# Interface edits in a nanobody designed against UPF0125 protein FCL42_09190

A loop phenylalanine, neighboured by polar and basic side chains, was the most distinctive residue of the site examined on the target, the gammaproteobacterial UPF0125 protein FCL42_09190. None of the binders was made or assayed, and all structures and binding effects were predicted.

Target sequence: MFKLDVVYALPDSATVIAVEAQEGDTIEQLVERSGIVQRHPEIDPKQNKVGIFSRQVKWDYQIQKGDRIEIYRPLIADPKEVRKRRAEQAKDKRS

Starting nanobody (VHH) sequence: QVQLVESVGGLVQPGDSLRLSCAASGPRFNLYAFAWFRQVPGKEREFVSHISWDGRTRYADSVEGRFTISRDSAKRTVYLQMNTLAPEDTAAYYCAAAKYGVPSPDLPEYYDSWGQGTLVTVSS

Structure prediction before any mutation:
């Protein structure tokens, strides 16, 4: 038994919940056990990628001691984000 | 919302070493992942290196074994040690930051904050 953090970061906020785990537990099991989905009901294996220290893994990945579960916000084609990227690309073209 | 400022780059000879630094100001330095990207004019930004909030590192294949990313929480600074520099490493180098982590370190869209860039030139 060991503790690990389940983290969900949004642009303006973040939620970090510690959960007790055993080696062999899956991300899906630990995300549910942590209670983070009740706080953020939009979290869904079909919509959200998950990872361990900035490495994407599957929701059925079996965690190891020392892991931290990261639930990533989806990349959505937000018009503001699309304009921001295009402005950055135009600026980079000048250099 | 962290602000990033890269050190002055430089002009070096092939085989030389150079260390870039990226000063990060703002709250919660320890919660951010950081990355270095580089860009040659007329090309897209290229991933160089990534360091997670707990210090695990990743590198592009082209620089692995020659470049080392590190972070120093006390100085609130991220470093890129570049050894065995070659003319192909000539580029503008950018420091980038993201809260907690990213699913794909090589995608610029996941990084929330960027430095203004610093030029590194390796003469031929």
């Amino acid at each position: 038994m060991f503790k690990l953090d389940v983290v969900y970061a949004l642009p303006d906020s973040a939620t970090v919940i510690a959960v007790e785990a055993q080696e062999g537990d899956t991300i899906e099991q630990l995300v549910e056990r942590s209670g983070i989905v009740q706080r953020h009901p939009e979290i869904d294996p079909k919509q959200n990628k998950v990872g361990i220290f900035s490495r994407q893994v599957k929701w059925d990945y079996q965690i190891q001691k020392g892991d931290r579960i990261e639930i990533y916000r989806p990349l959505i084609a937000d018009p503001k984000e699309v304009r921001k990227r295009r402005a950055e690309q135009a600026k980079d073209k000048r250099s | 919302q962290v602000q990033l400022v890269e050190s002055v780059g430089g002009l070096v000879q092939p085989g030389d070493s150079l260390r870039l630094s990226c000063a990060a100001s703002g709250p919660r330095f320890n919660l951010y992942a950081f990355a270095w990207f580089r860009q040659v004019p007329g090309k897209e930004r290229e991933f160089v290196s990534h360091i997670s909030w707990d210090g695990r590192t990743r590198y592009a294949d082209s620089v692995e074994g020659r470049f080392t990313i590190s972070r120093d929480s006390a100085k609130r600074t991220v470093y890129l040690q570049m050894n065995t520099l070659a003319p192909e490493d000539t580029a503008a180098y950018y420091c980038a930051a993201a809260k907690y982590g990213v699913p794909s370190p090589d995608l610029p869209e996941y990084y929330d904050s960027w430095g203004q860039g610093t030029l590194v030139t390796v003469s031929s």

Residues were numbered sequentially along each chain, without an antibody numbering scheme. Every edit was made in the binder. Each candidate was built from and compared with the reference, meaning the best design up to that point.

## Positions along CDR2 and CDR3

The first candidate carried Y110M in CDR3. The starting design had no reliable placement on the target, so the tyrosine had no assignable contacts. The edit was predicted to be a setback and was dropped. The methionine variant could not be placed either, leaving no structural explanation for the cost of exchanging an aromatic ring for a flexible chain.

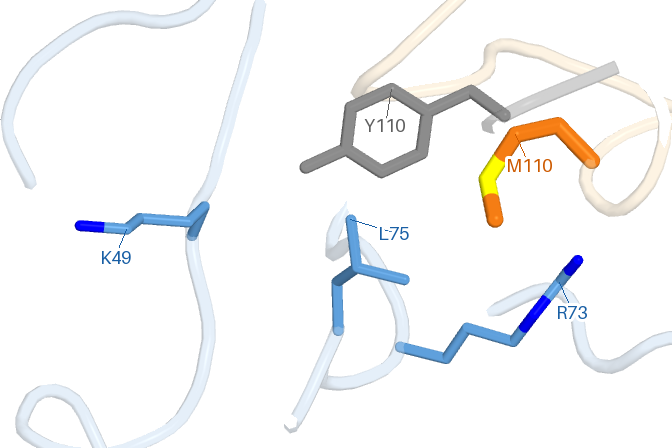
Y110M with target K49, R73 and L75, showing the old side chain in gray, the new one in orange and target residues in blue. In every panel, a dashed line is a polar contact in that particular model; a bond that most other predictions lack is treated as absent in the text.

R58I in CDR2 and E109Y in CDR3 together replaced charged residues whose partners were unknown. Relative to the reference, the pair did not appreciably alter the predicted association and was not kept. The binding geometry remained uncertain, and the separate effects of the edits could not be resolved.

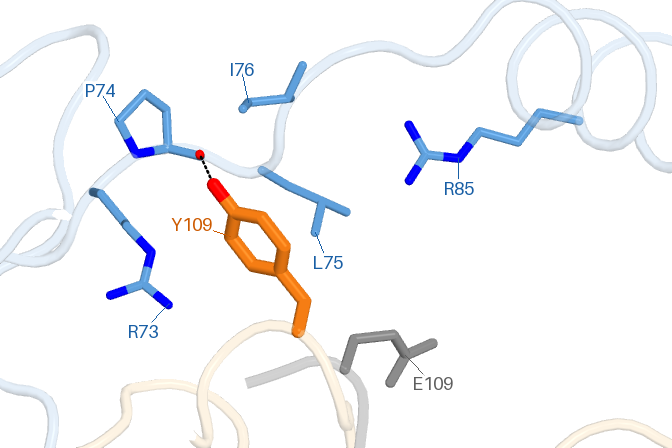
E109Y with target R73, P74, L75, I76 and R85.

D112P replaced an aspartate near the end of CDR3, again without established contacts. In the prediction, the mutant looked like a step backward, and it was discarded. No dependable complex emerged. Proline removes the negative charge and restricts the backbone, and either change might have mattered.

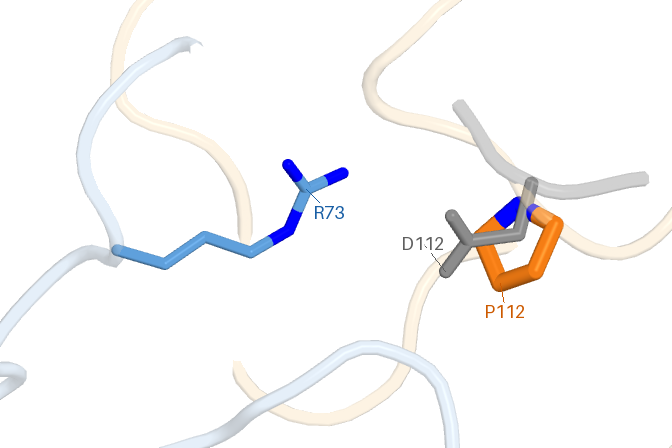
D112P with target R73.

D54W put a large aromatic residue in place of a CDR2 aspartate whose contacts were undetermined. Predicted affinity decreased, and the starting design remained the reference. The tryptophan could not be located reliably against the target, so contacts did not explain the result.

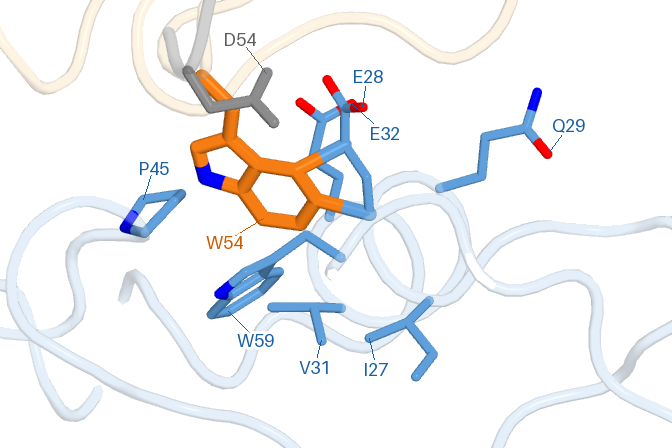
D54W with target I27, E28, E32 and W59, the old binder superimposed on the new pose.

## The middle and later part of CDR3

Y100F removed the hydroxyl from a CDR3 tyrosine with no defined partners. The edit was predicted to be an improvement, and this candidate became the reference. The complex was now well defined. Binder F100 lay against target strand residues V7, Y8, A9, A14 and V16 and against target R68, with which it also formed a backbone hydrogen bond. This largely nonpolar patch probably favored a plain ring, since burying a hydroxyl without a partner is costly.

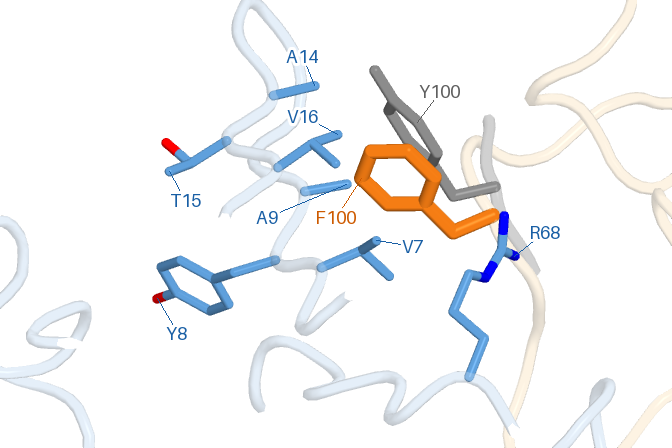
Y100F with target V7, Y8, A9, A14, T15, V16 and R68.

P103Y replaced a CDR3 proline that rested against target K49, Q56 and Y72. Relative to the reference, it greatly weakened the modelled association and was rejected. The binder no longer had a reliable placement. Proline may have both shaped the loop and fitted a space too small for tyrosine.

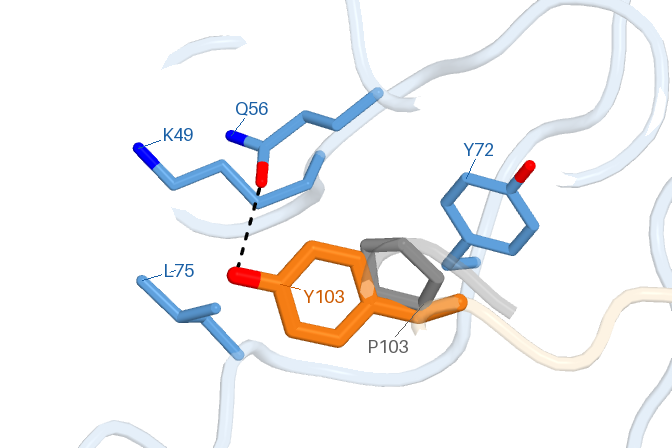
P103Y with target K49, Q56, Y72 and L75.

E109D shortened a CDR3 glutamate that contacted target P79 and formed a salt bridge with target R83. The mutant looked equivalent in predicted binding and was not adopted. D109 lay against target L75 instead, and the salt bridge from binder E44 to target R83 also disappeared. These ion pairs apparently contributed little, or the new contact offset their loss.

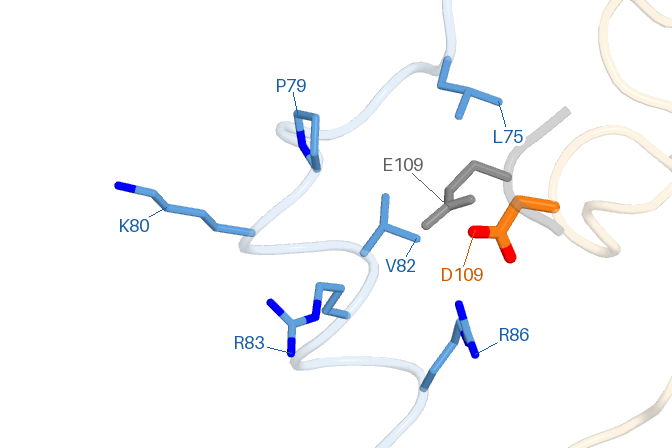
E109D with target L75, P79, V82 and R83.

## CDR2 and the middle of CDR3

S52V in CDR2 was combined with G101D in CDR3. The serine had only grazed target F53, and the glycine had lightly touched target S54, E70 and Y72. Computed affinity decreased, and neither edit was retained. The placement of the binder became uncertain. An aspartate near target E70 could have been repelled, but the branched valine might equally have been responsible.

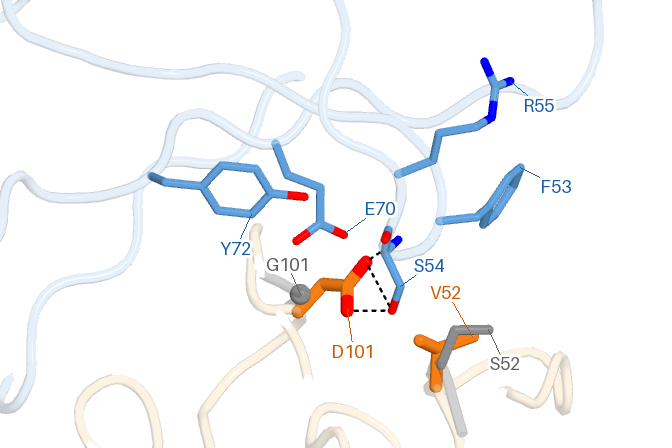
S52V and G101D with target F53, S54, R55, E70 and Y72.

W53S replaced a CDR2 tryptophan that lay against target F53 and R68 and hydrogen-bonded to target E70. The edit was predicted to be a large improvement and joined Y100F in the reference. Binder S53 formed a hydrogen bond with target R68. Elsewhere, binder E109 left target P79, binder Y110 lost a hydrogen bond to target K49, and binder R56 approached the similarly charged target R55. A small polar residue may have let CDR2 settle more comfortably, outweighing these apparent costs.

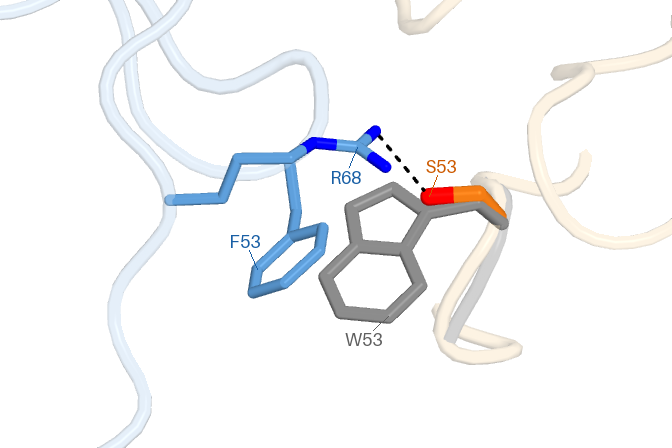
W53S with target F53 and R68, the old binder superimposed on the new pose.

F100W enlarged the ring that contacted target V7, Y8, A9, A14, V16, R68 and E70. Relative to the reference, it markedly weakened the predicted association, and phenylalanine was retained. Tryptophan stayed on the patch but lost target Y8 and E70 and the backbone hydrogen bond to R68. Binder H50 lost its hydrogen bond to target S54, and binder K99 its contacts with target A9 and P11, while binder R56 came against target R55. The larger ring probably displaced the surrounding loops.

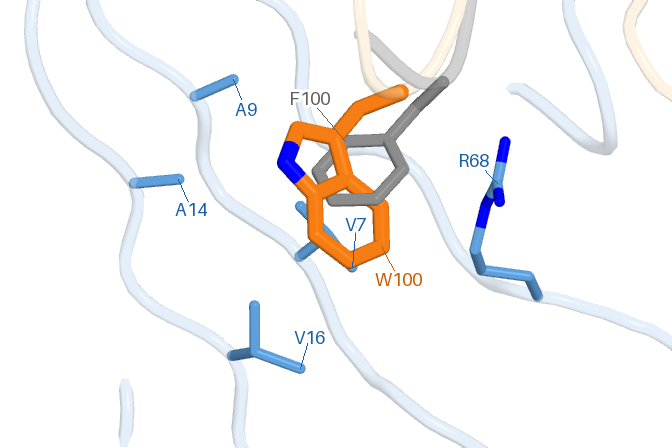
F100W with target V7, A9, A14, V16 and R68, the old binder superimposed on the new pose.

## Binder positions facing the target loops

A33L enlarged a CDR1 alanine in marginal contact with target S54. In the model, the mutant looked like a large step backward, and it was dropped. Leucine still only brushed S54, while hydrogen bonds from binder H50 to target S54 and from binder K99 to the target P11 backbone were lost. Binder P103 also left target K49. The added bulk seemingly disturbed nearby contacts without supplying its own.

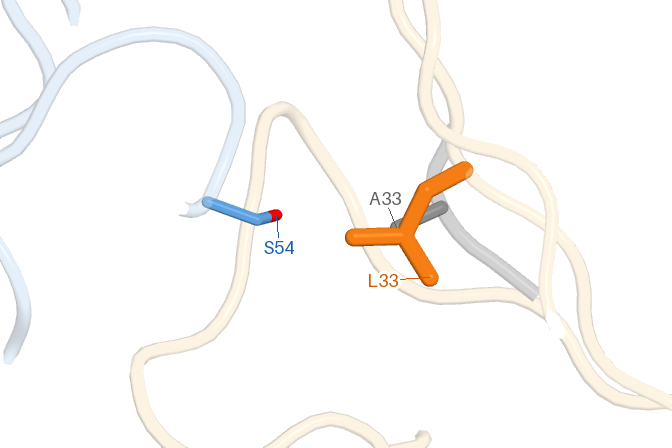
A33L with target S54.

Y110F removed the hydroxyl from a CDR3 tyrosine lying against target L75. Predicted affinity decreased from that of the reference, so tyrosine stayed. Phenylalanine kept the L75 contact, but binder P103 separated from target K49. The earlier hydrogen bond from Y110 to K49 was already absent in the reference, so the local contacts did not explain the preference for tyrosine.

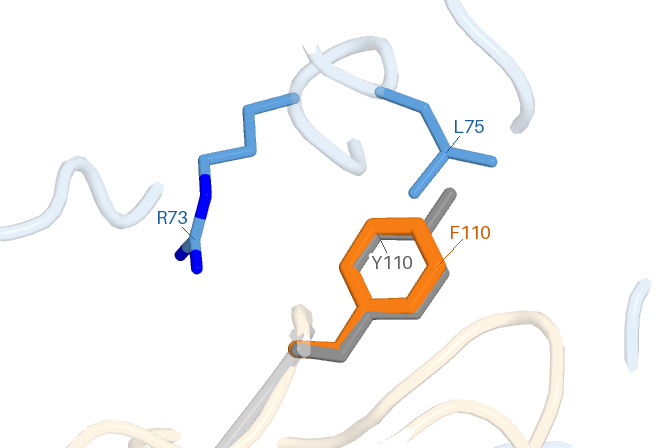
Y110F with target R73 and L75, the old binder superimposed on the new pose.

D54G in CDR2 was paired with G101Q in CDR3. The aspartate had rested on target F53, and the glycine had skimmed target S54, E70 and Y72. The pair was predicted to be a major setback and was rejected. No reliable complex remained. Lost packing at binder position 54 and crowding at 101 were both plausible causes, but they could not be separated.

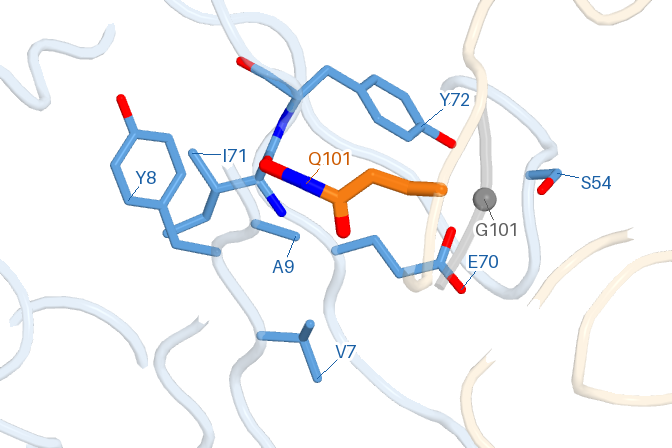
G101Q with target V7, Y8, A9, S54, E70, I71 and Y72.

## The CDR3 flanks and CDR2

A98I enlarged an alanine near the start of CDR3 that had no persistent target contact. Relative to the reference, it strengthened the computed association and was carried forward. Isoleucine made only slight contact with target R73, and binder K99 lost its packing against target A14. These changes did not account for the gain, although the branched side chain may have supported the conformation of CDR3.

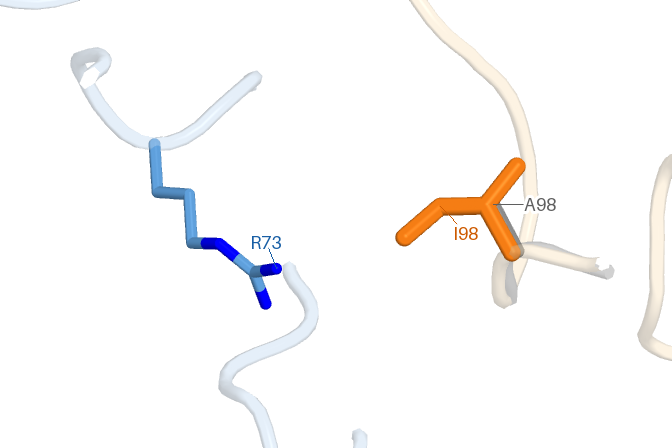
A98I with target R73.

L107D introduced a charge at a CDR3 leucine that did not consistently reach the target. The mutant looked much like the reference in predicted binding and was not kept. Aspartate only grazed target L75, suggesting a peripheral position that tolerated very different side chains.

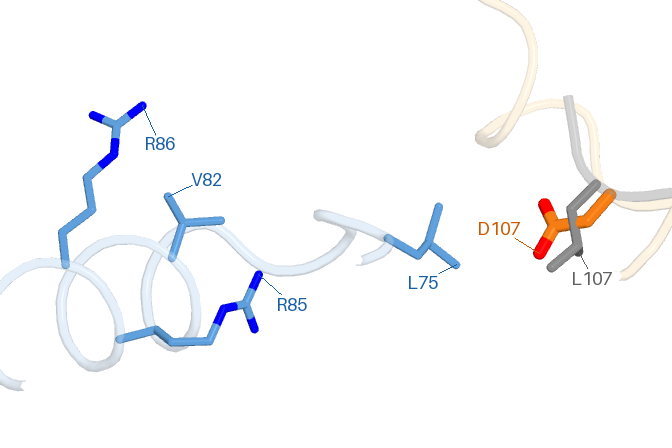
L107D with target L75, V82, R85 and R86.

S52F replaced the CDR2 serine, which by then lay against target F53. Modelled affinity decreased sharply, and serine was retained. The binder could no longer be placed with confidence. There was probably too little room for another ring where a small residue already reached the target phenylalanine.

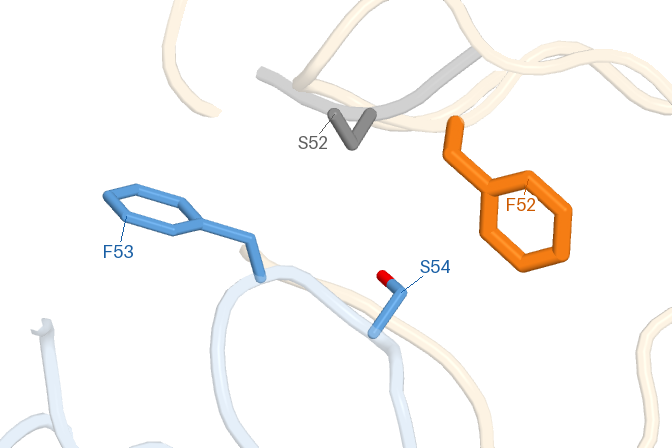
S52F with target F53 and S54.

K99L and L107I were introduced together in CDR3. The lysine had contacted target A9 and hydrogen-bonded to the target P11 backbone, whereas L107 had no lasting partner. The pair was predicted to be an improvement, and both edits entered the reference. L99 kept the A9 contact without the hydrogen bond, and I107 lightly touched target L75. A nonpolar side chain may have suited A9 better than a charged one, but neither edit was examined alone.

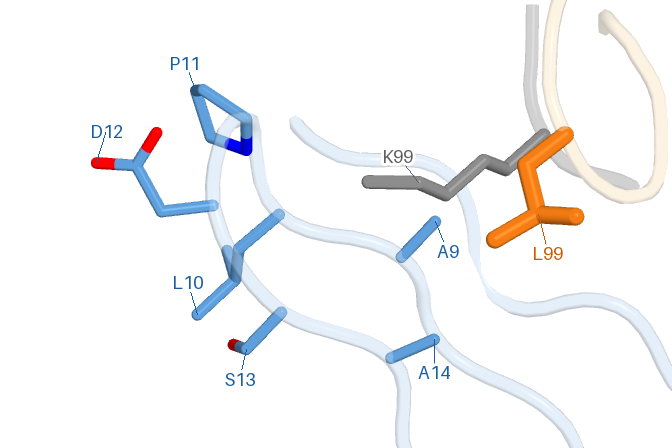
K99L with target A9, L10, P11, D12, S13 and A14.

L99G removed the side chain that lay against target A9. Relative to the reference, it greatly weakened the predicted association and was discarded. Glycine scarcely reached A9. The loss of nonpolar packing, perhaps with greater loop flexibility, was the likely cause.

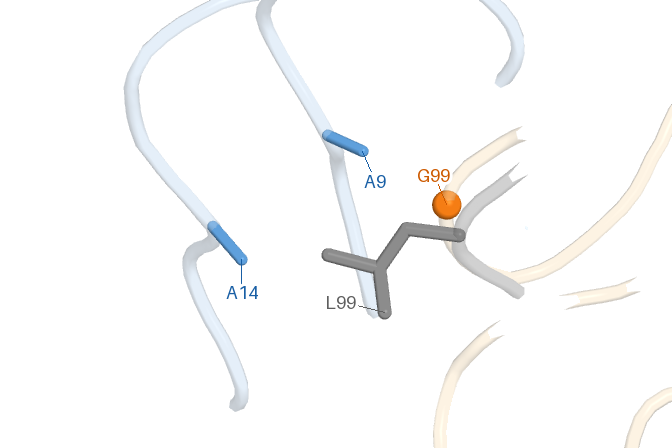
L99G with target A9 and A14.

## The complete interface

The best design carried W53S, A98I, K99L, Y100F and L107I. It was predicted to bind far better than the starting nanobody, through a confidently modelled interface.

Final nanobody sequence: QVQLVESVGGLVQPGDSLRLSCAASGPRFNLYAFAWFRQVPGKEREFVSHISSDGRTRYADSVEGRFTISRDSAKRTVYLQMNTLAPEDTAAYYCAAILFGVPSPDIPEYYDSWGQGTLVTVSS

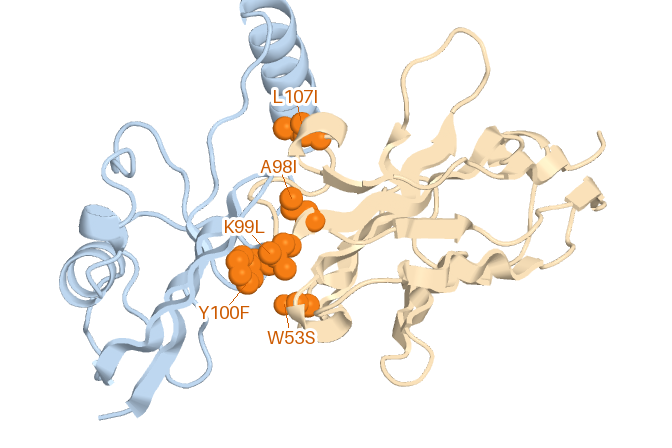
The final complex, with the target in pale blue, the binder in pale orange and side chains that differ from the start as orange spheres.

The predictions favored an interface centred on binder F100, which covered the target's nonpolar strand patch and formed a backbone hydrogen bond with target R68. Phenylalanine was preferred there to both tyrosine and tryptophan. Beside it, the models favored a side chain such as leucine at position 99, able to reach target A9, and isoleucine over alanine at 98. Binder V102 made backbone hydrogen bonds with target S54 and Y72, and the compact P103 fitted against target K49, Q56 and Y72. Further along CDR3, Y110 lay on target L75 and D112 formed a salt bridge with target R73, and both were preferred to the replacements tried.

Around target F53, the predictions favored small polar residues in CDR2. Binder S52 and D54, together with the longer R56, lay against that ring, while binder S53 hydrogen-bonded to target R68 and binder H50 to target S54. Binder positions 107 and 109 appeared more tolerant. The models disfavored bulky residues at binder positions 33, 52, 53, 54 and 103, glycine at 99 and proline at 112. They also supported keeping G101, although less firmly, because it was only ever changed alongside another residue.